The target is a DUF3077 domain-containing protein from Paracoccus.

Target sequence: MSYPFHPENIIKTDQPEEWAGSCSYLVGSLVRTAQLALENTGSGACTDEERISAAASTLEIAQALLGIVIDGTEALQAKAGAGLYRRDEE

Starting minibinder sequence: MEEWDEEDKELIELIIPITSGITAVIKQFLKGLASEDPEERKQAEEDLKEALKAVVEFLLEIFRLFRRKR

Computed backbone of the complex, before any changes:
Amino acid sequence: MSYPFHPENIIKTDQPEEWAGSCSYLVGSLVRTAQLALENTGSGACTDEERISAAASTLEIAQALLGIVIDGTEALQAKAGAGLYRRDEE
Amino acid sequence: MEEWDEEDKELIELIIPITSGITAVIKQFLKGLASEDPEERKQAEEDLKEALKAVVEFLLEIFRLFRRKR
């Protein structure tokens, strides 16, 4: 079985309501790196195919982590009383 | 416990729809990178470069939300 992403193995918290914050920084770093790789044309460090493939693979990892941001935000909304958890009697 | 004001709750409510949209946009541009049409591949690469700048800024807003609560 392939190794699945478990937020507690990458993010130093097992509280789901904190995943959006902790994971957003990691995803931001991956996305910025992919952006810089896409902009790094003509450097001679690798072929265009290698550059684009590396950026695409990095973004696939980032998309997996964005799923964790979504899952953690469900818990965050419940804890914060936001979204579907808002109290109308206020 | 931390208190979440109205501005915080509004941002929290945007996280899922915007993140879902980001995922869809990245997926679409990744498909364009695999196109057999070289002009489509080039356009997808350029579009992705620009889209990723906006993605980073949004992710930083999420990070800043949590940092303000410390």

All structures and effects on binding here are computed, not measured, and reflect how a predictive model judges each interface.

## Design 1

What does E45→Y, in the binder's second helix, do to the starting baseline?

It ranks far lower. Binder E45 forms a salt bridge with target R51 and rests against target I52, whereas the tyrosine version cannot be placed reliably. Losing the charge pair is a plausible cause, though added bulk may contribute.

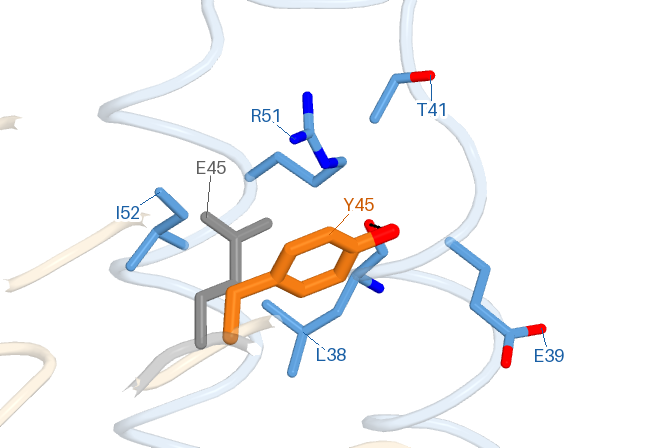
E45→Y beside target L38, R51 and I52, with the old side chain gray, the new one orange and target residues blue. Each close-up shows one of several predicted models, with close polar atoms joined by dashes; only those that persist from model to model count as bonds in the text.

## Design 2

How does I62→S, further along that helix, fare?

The calculation disfavors it. Isoleucine covers target A20 and S24, while serine keeps no lasting contact. These small target residues probably leave room that a larger nonpolar side chain fills better.

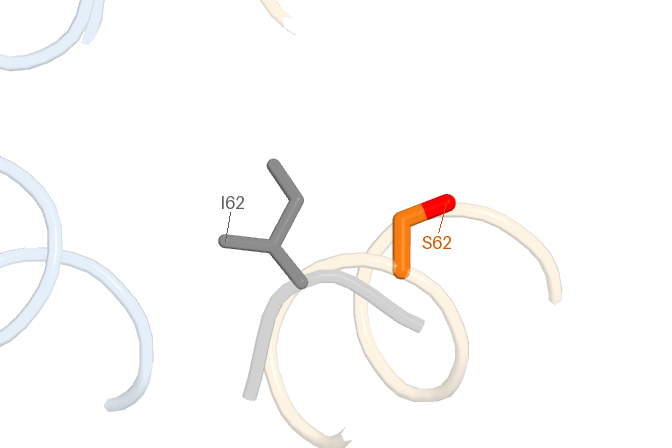
I62→S, with the old binder overlaid on the new pose and no target residue near enough to draw.

## Design 3

What about F63→L, one position later?

It ranks about level, so the baseline stays. Phenylalanine lies against target Y25, and leucine reaches G21 and S24 as well. Other binder residues lose touch with target G28, R32 and A34, perhaps offsetting the gain. An aromatic ring appears dispensable here.

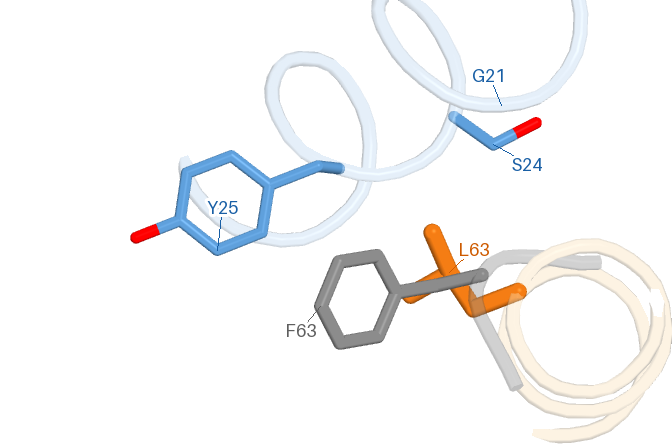
F63→L with target G21, S24 and Y25.

## Design 4

What follows from I15→S + K27→E in the first helix, together with L59→Y in the second?

The combination is predicted to diminish binding. Binder S15 only grazes target T73, which isoleucine covered, and position 27 remains marginal to target Q63. Binder Y59 trades target G28 for L66, while binder I62 loses target A20 and S24. The tyrosine may crowd its neighbor, but no substitution can be blamed individually.

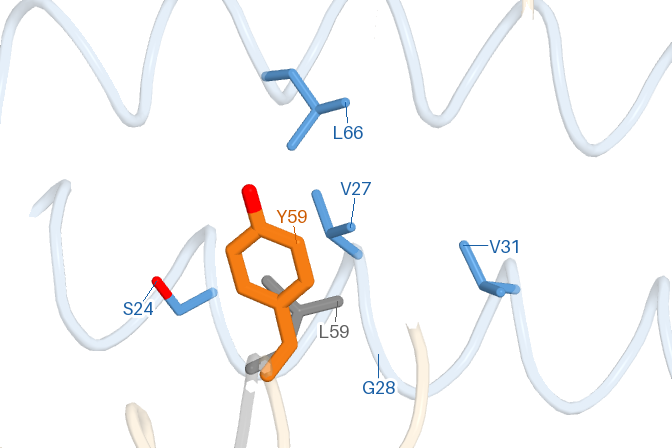
L59→Y among target S24, V27, G28, V31 and L66.

## Design 5

How does L59→M compare with the baseline?

It ranks higher and becomes the new baseline. Methionine keeps leucine's contacts with target S24, V27 and G28 and extends to L66. Its flexible, unbranched chain seems suited to spanning these two target helices. Elsewhere, the backbone of binder I12 gains a hydrogen bond to target Q77.

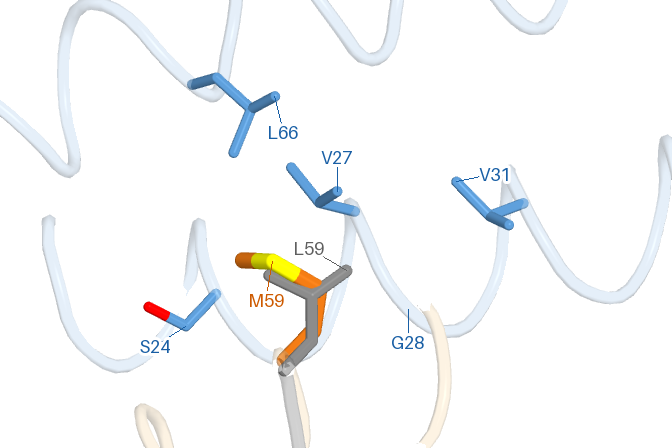
L59→M among target S24, V27, G28, V31 and L66.

## Design 6

What happens with F63→M in the second helix?

This design ranks lower. Methionine still meets target Y25, but binder L60 loses that residue and binder L48 loses target L59. Unlike leucine at position 63, methionine adds no contact, which may leave those losses uncompensated.

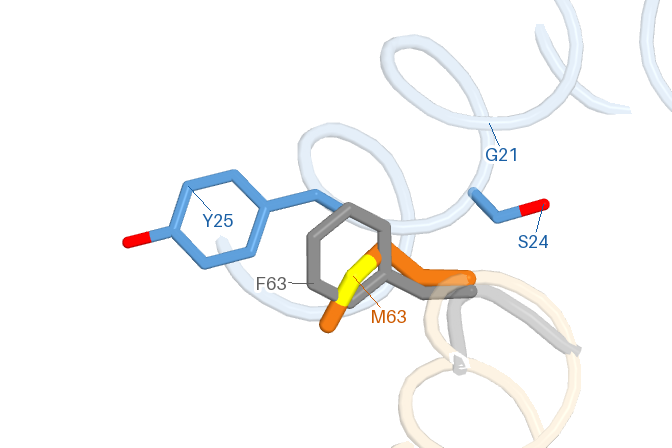
F63→M with target G21, S24 and Y25.

## Design 7

Does L60→F, a helical turn earlier, change the prediction?

Hardly: it ranks about the same and is not kept. Phenylalanine retains target Y25 and adds G28. There seems to be room for a ring, but the extra contact brings no evident benefit.

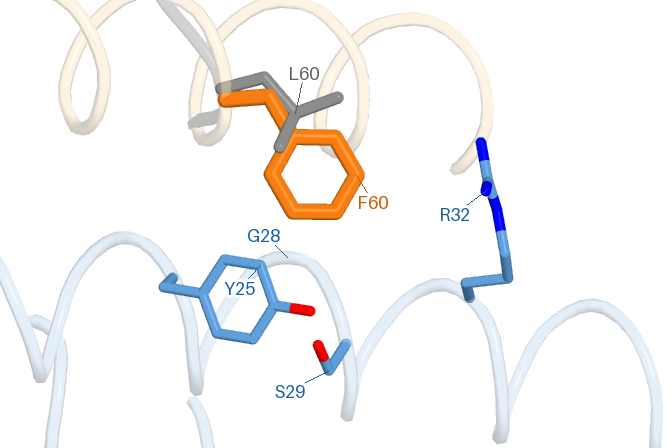
L60→F near target Y25, G28, S29 and R32.

## Design 8

What comes of W4→L + K9→L + T19→I, in the binder's opening loop and first helix?

The set is disfavored by the calculation. Binder L4 merely brushes target L76, where tryptophan covered L76 and A80. Binder L9 gives up lysine's contacts with target A82 and R86, and binder E6 loses its salt bridge to R86. Binder I19 adds target V69, but the losses around the binder's N-terminus appear to dominate.

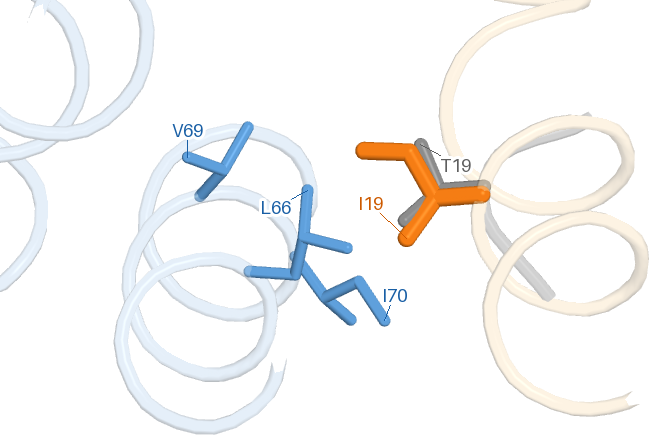
T19→I with target L66, V69 and I70.

## Design 9

And W4→L alone?

It is predicted to diminish binding sharply. Leucine holds neither target L76 nor A80, binder K9 leaves target A82 and R86, and the salt bridge from binder E6 disappears again. The broad tryptophan ring likely anchors this end of the binder. The contacts do not explain why the previous combination suffers less.

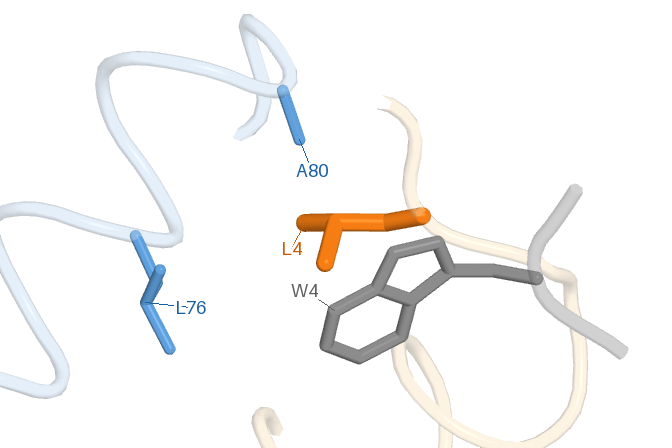
W4→L near target L76 and A80, with the old binder overlaid on the new pose.

## Design 10

Where does E10→D + I15→S + V56→F, spread over both helices, land?

It ranks lower than the baseline. Binder D10 gains a salt bridge with target R86, but S15 again has little hold on target T73, and binder I16 loses target I70. Binder F56 exchanges target V31 for G28 while keeping R32. Lost nonpolar contact may outweigh the new charge pair, though the effects are not separated.

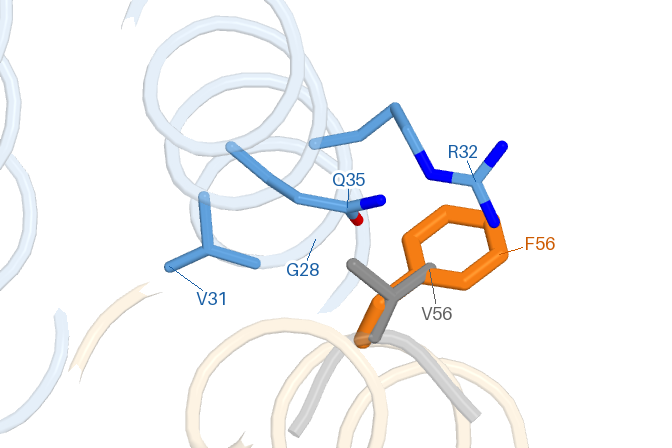
V56→F with target G28, V31, R32 and Q35.

## Design 11

How does the calculation treat I15→L + I26→M in the first helix, with F63→Y in the second?

It disfavors them. Each keeps its target partners: T73 for position 15, L59 and Q63 for position 26, and Y25 for position 63. The contacts offer no explanation for the drop.

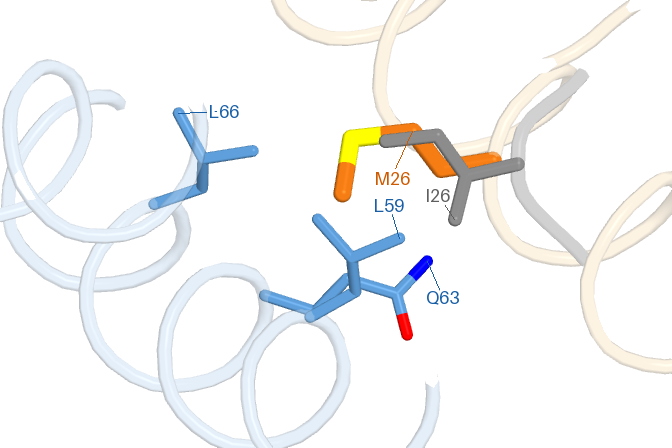
I26→M with target L59, Q63 and L66.

## Design 12

What is the effect of I15→H + M59→G + R70→T, the last at the binder's C-terminus?

The design ranks much lower. Glycine loses methionine's contacts with target S24, V27, G28 and L66. Binder H15 leaves target T73 to hydrogen-bond with S24, suggesting a shifted pose, while T70 skims target G21 and L76. Removing a central side chain for helix-destabilizing glycine is the likeliest cause, though it is not isolated.

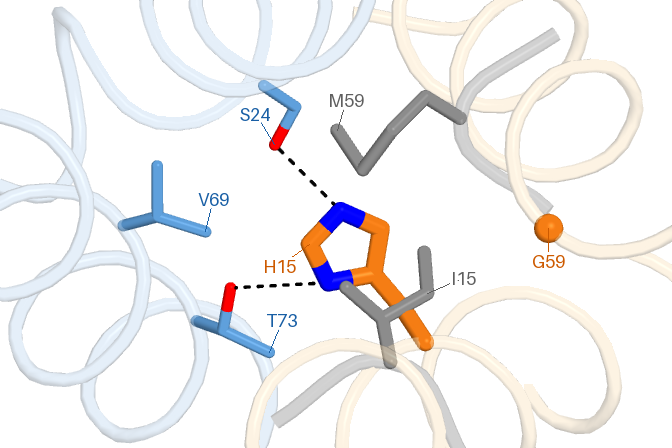
M59→G and I15→H with target S24, V69 and T73, the old binder overlaid on the new pose.

## Design 13

What does L33→M in the first helix do alongside F63→H + K69→A in the second?

Together they are predicted to boost binding, and all three enter the baseline. Binder M33 keeps target I52. Binder H63 retains target Y25 and adds G21 and S24, while A69 trades lysine's contact with target L76 for a backbone hydrogen bond to K79. Histidine's compact ring may suit the small residues opposite, but leucine made the same contacts without benefit, so the credit stays with the group.

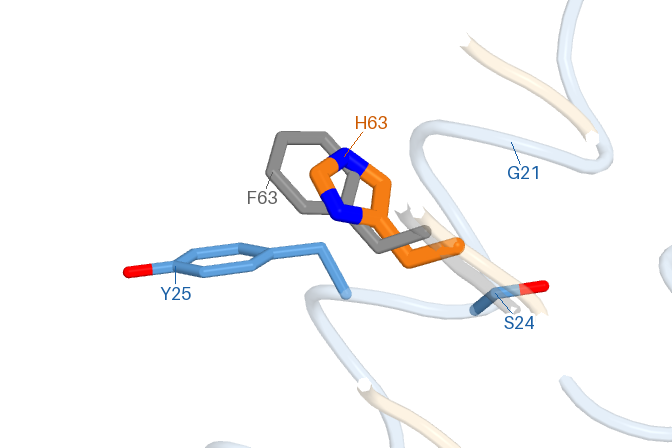
F63→H with target G21, S24 and Y25.

## Design 14

How does T19→I in the first helix fare with E39→K + V56→A in the second?

The ranking is essentially unchanged, and the baseline stands. Binder I19 adds target V69, while A56 loosens valine's hold on target V31 and R32. Binder position 39 has no persistent target partner with either charge. A gain and a loss could be cancelling, or both could be minor.

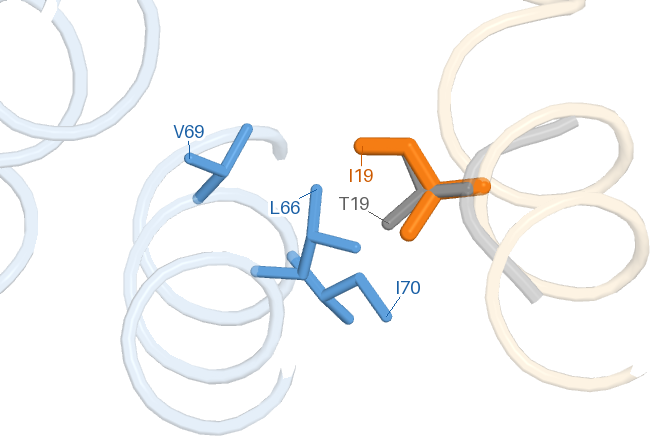
T19→I beside target L66, V69 and I70.

## Design 15

What does T19→I do by itself?

It also ranks about level and is not carried forward. Isoleucine keeps target L66 and I70 and adds V69, but binder I22 loses L66. Either branched side chain seems adequate, which suggests that the previous design's other two substitutions have little net effect.

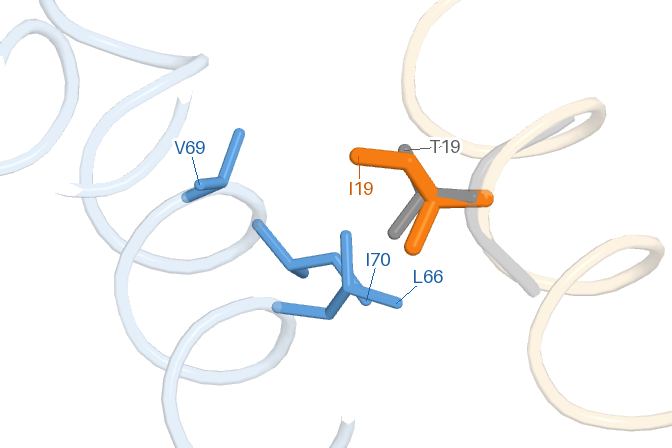
T19→I and target residues L66, V69 and I70.

## Design 16

What results from T23→I + K27→Q in the first helix, with L60→M in the second?

The calculation favors this set, which becomes the baseline. Binder I23 exchanges a backbone hydrogen bond to target Q63 for close contact with Q63 and L66. Binder Q27 hydrogen-bonds to Q63, which lysine scarcely reached, and M60 adds target G28 to Y25. Phenylalanine at 60 made that addition without benefit, so the better fit around Q63 is a plausible, unproven explanation.

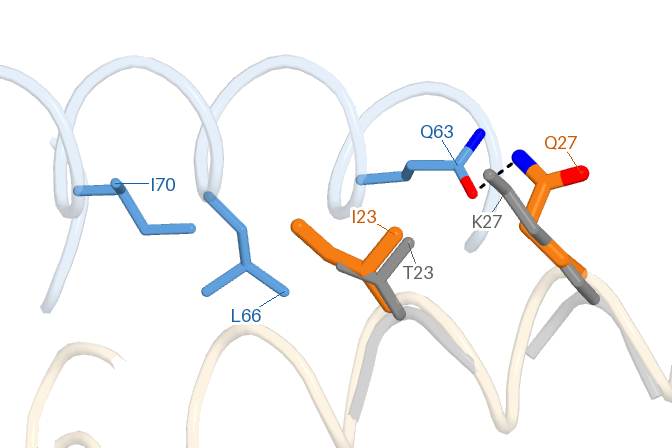
T23→I and K27→Q with target Q63, L66 and I70.

## Design 17

What about E10→R + I12→K in the first helix, with K53→R in the second?

They are strongly disfavored by the calculation. Binder I12 nestles among target L76, Q77 and A82, whereas lysine only grazes Q77. Binder R10 has no lasting partner, W4 loses target A80, and E6 loses its salt bridge to target R86. Binder R53 does gain a salt bridge with target E39. Positive charge in a nonpolar site and near R86 probably unsettles the N-terminal end, though individual contributions are unknown.

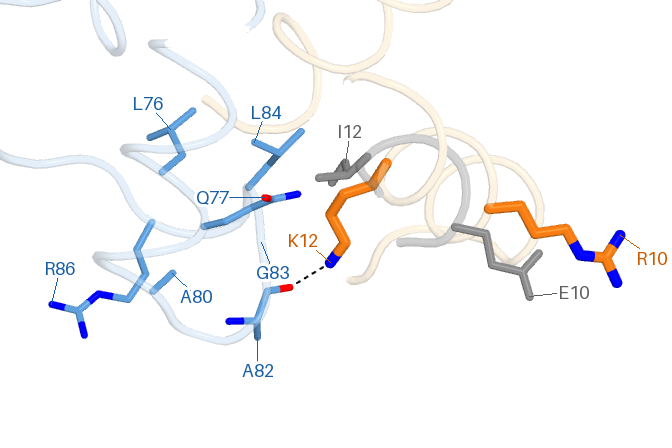
I12→K and E10→R near target L76, Q77, A80, A82 and R86.

## Design 18

How does E45→D, in the second helix, compare?

It ranks lower. Glutamate lies along target L38 and I52 and pairs with R51, while aspartate, one carbon shorter, only brushes L38. Taken with the tyrosine result, this suggests that the position needs both negative charge and reach.

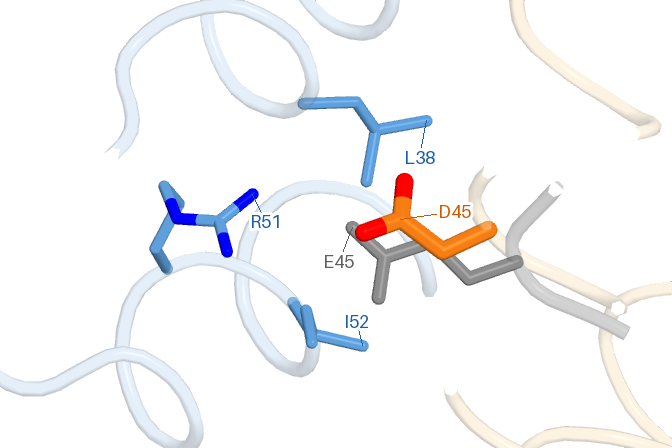
E45→D with target L38, R51 and I52.

## What the predictions favor

The best design overall is design 16, which ranks far higher than the start and has a confidently predicted interface. It carries T23→I + K27→Q + L33→M + L59→M + L60→M + F63→H + K69→A.

Final sequence: MEEWDEEDKELIELIIPITSGIIAVIQQFLKGMASEDPEERKQAEEDLKEALKAVVEFMMEIHRLFRRAR

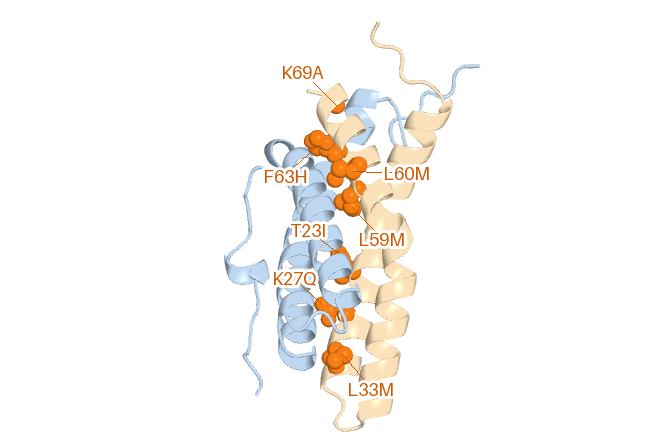
The final complex, with the target pale blue, the binder pale orange and side chains that differ from the start as orange spheres.

The predictions favor a largely nonpolar center held at both ends. Single substitutions give the clearest guidance: a large aromatic at binder position 4 beside target A80, glutamate at 45 reaching target R51, flexible methionine at 59 between target V27 and L66, and a substantial nonpolar side chain at 62 against target S24.

Combined substitutions more tentatively support isoleucine at binder positions 12 and 15, facing the target helix that carries T73 and L76. They also support isoleucine at 23 and glutamine at 27 around target Q63, histidine at 63 beside target Y25, and methionine at 33 and 60 with alanine at 69. Binder positions 19 and 60 tolerate some variation, although extra contact there does not by itself raise the ranking.

The calculations argue against shrinking binder W4, E45, M59 or I62, placing tyrosine at 45 or methionine at 63, and introducing polar side chains at 12 or 15. Added positive charge near target R86 also looks risky, and the favored designs keep the salt bridges it makes with binder E6 and E13.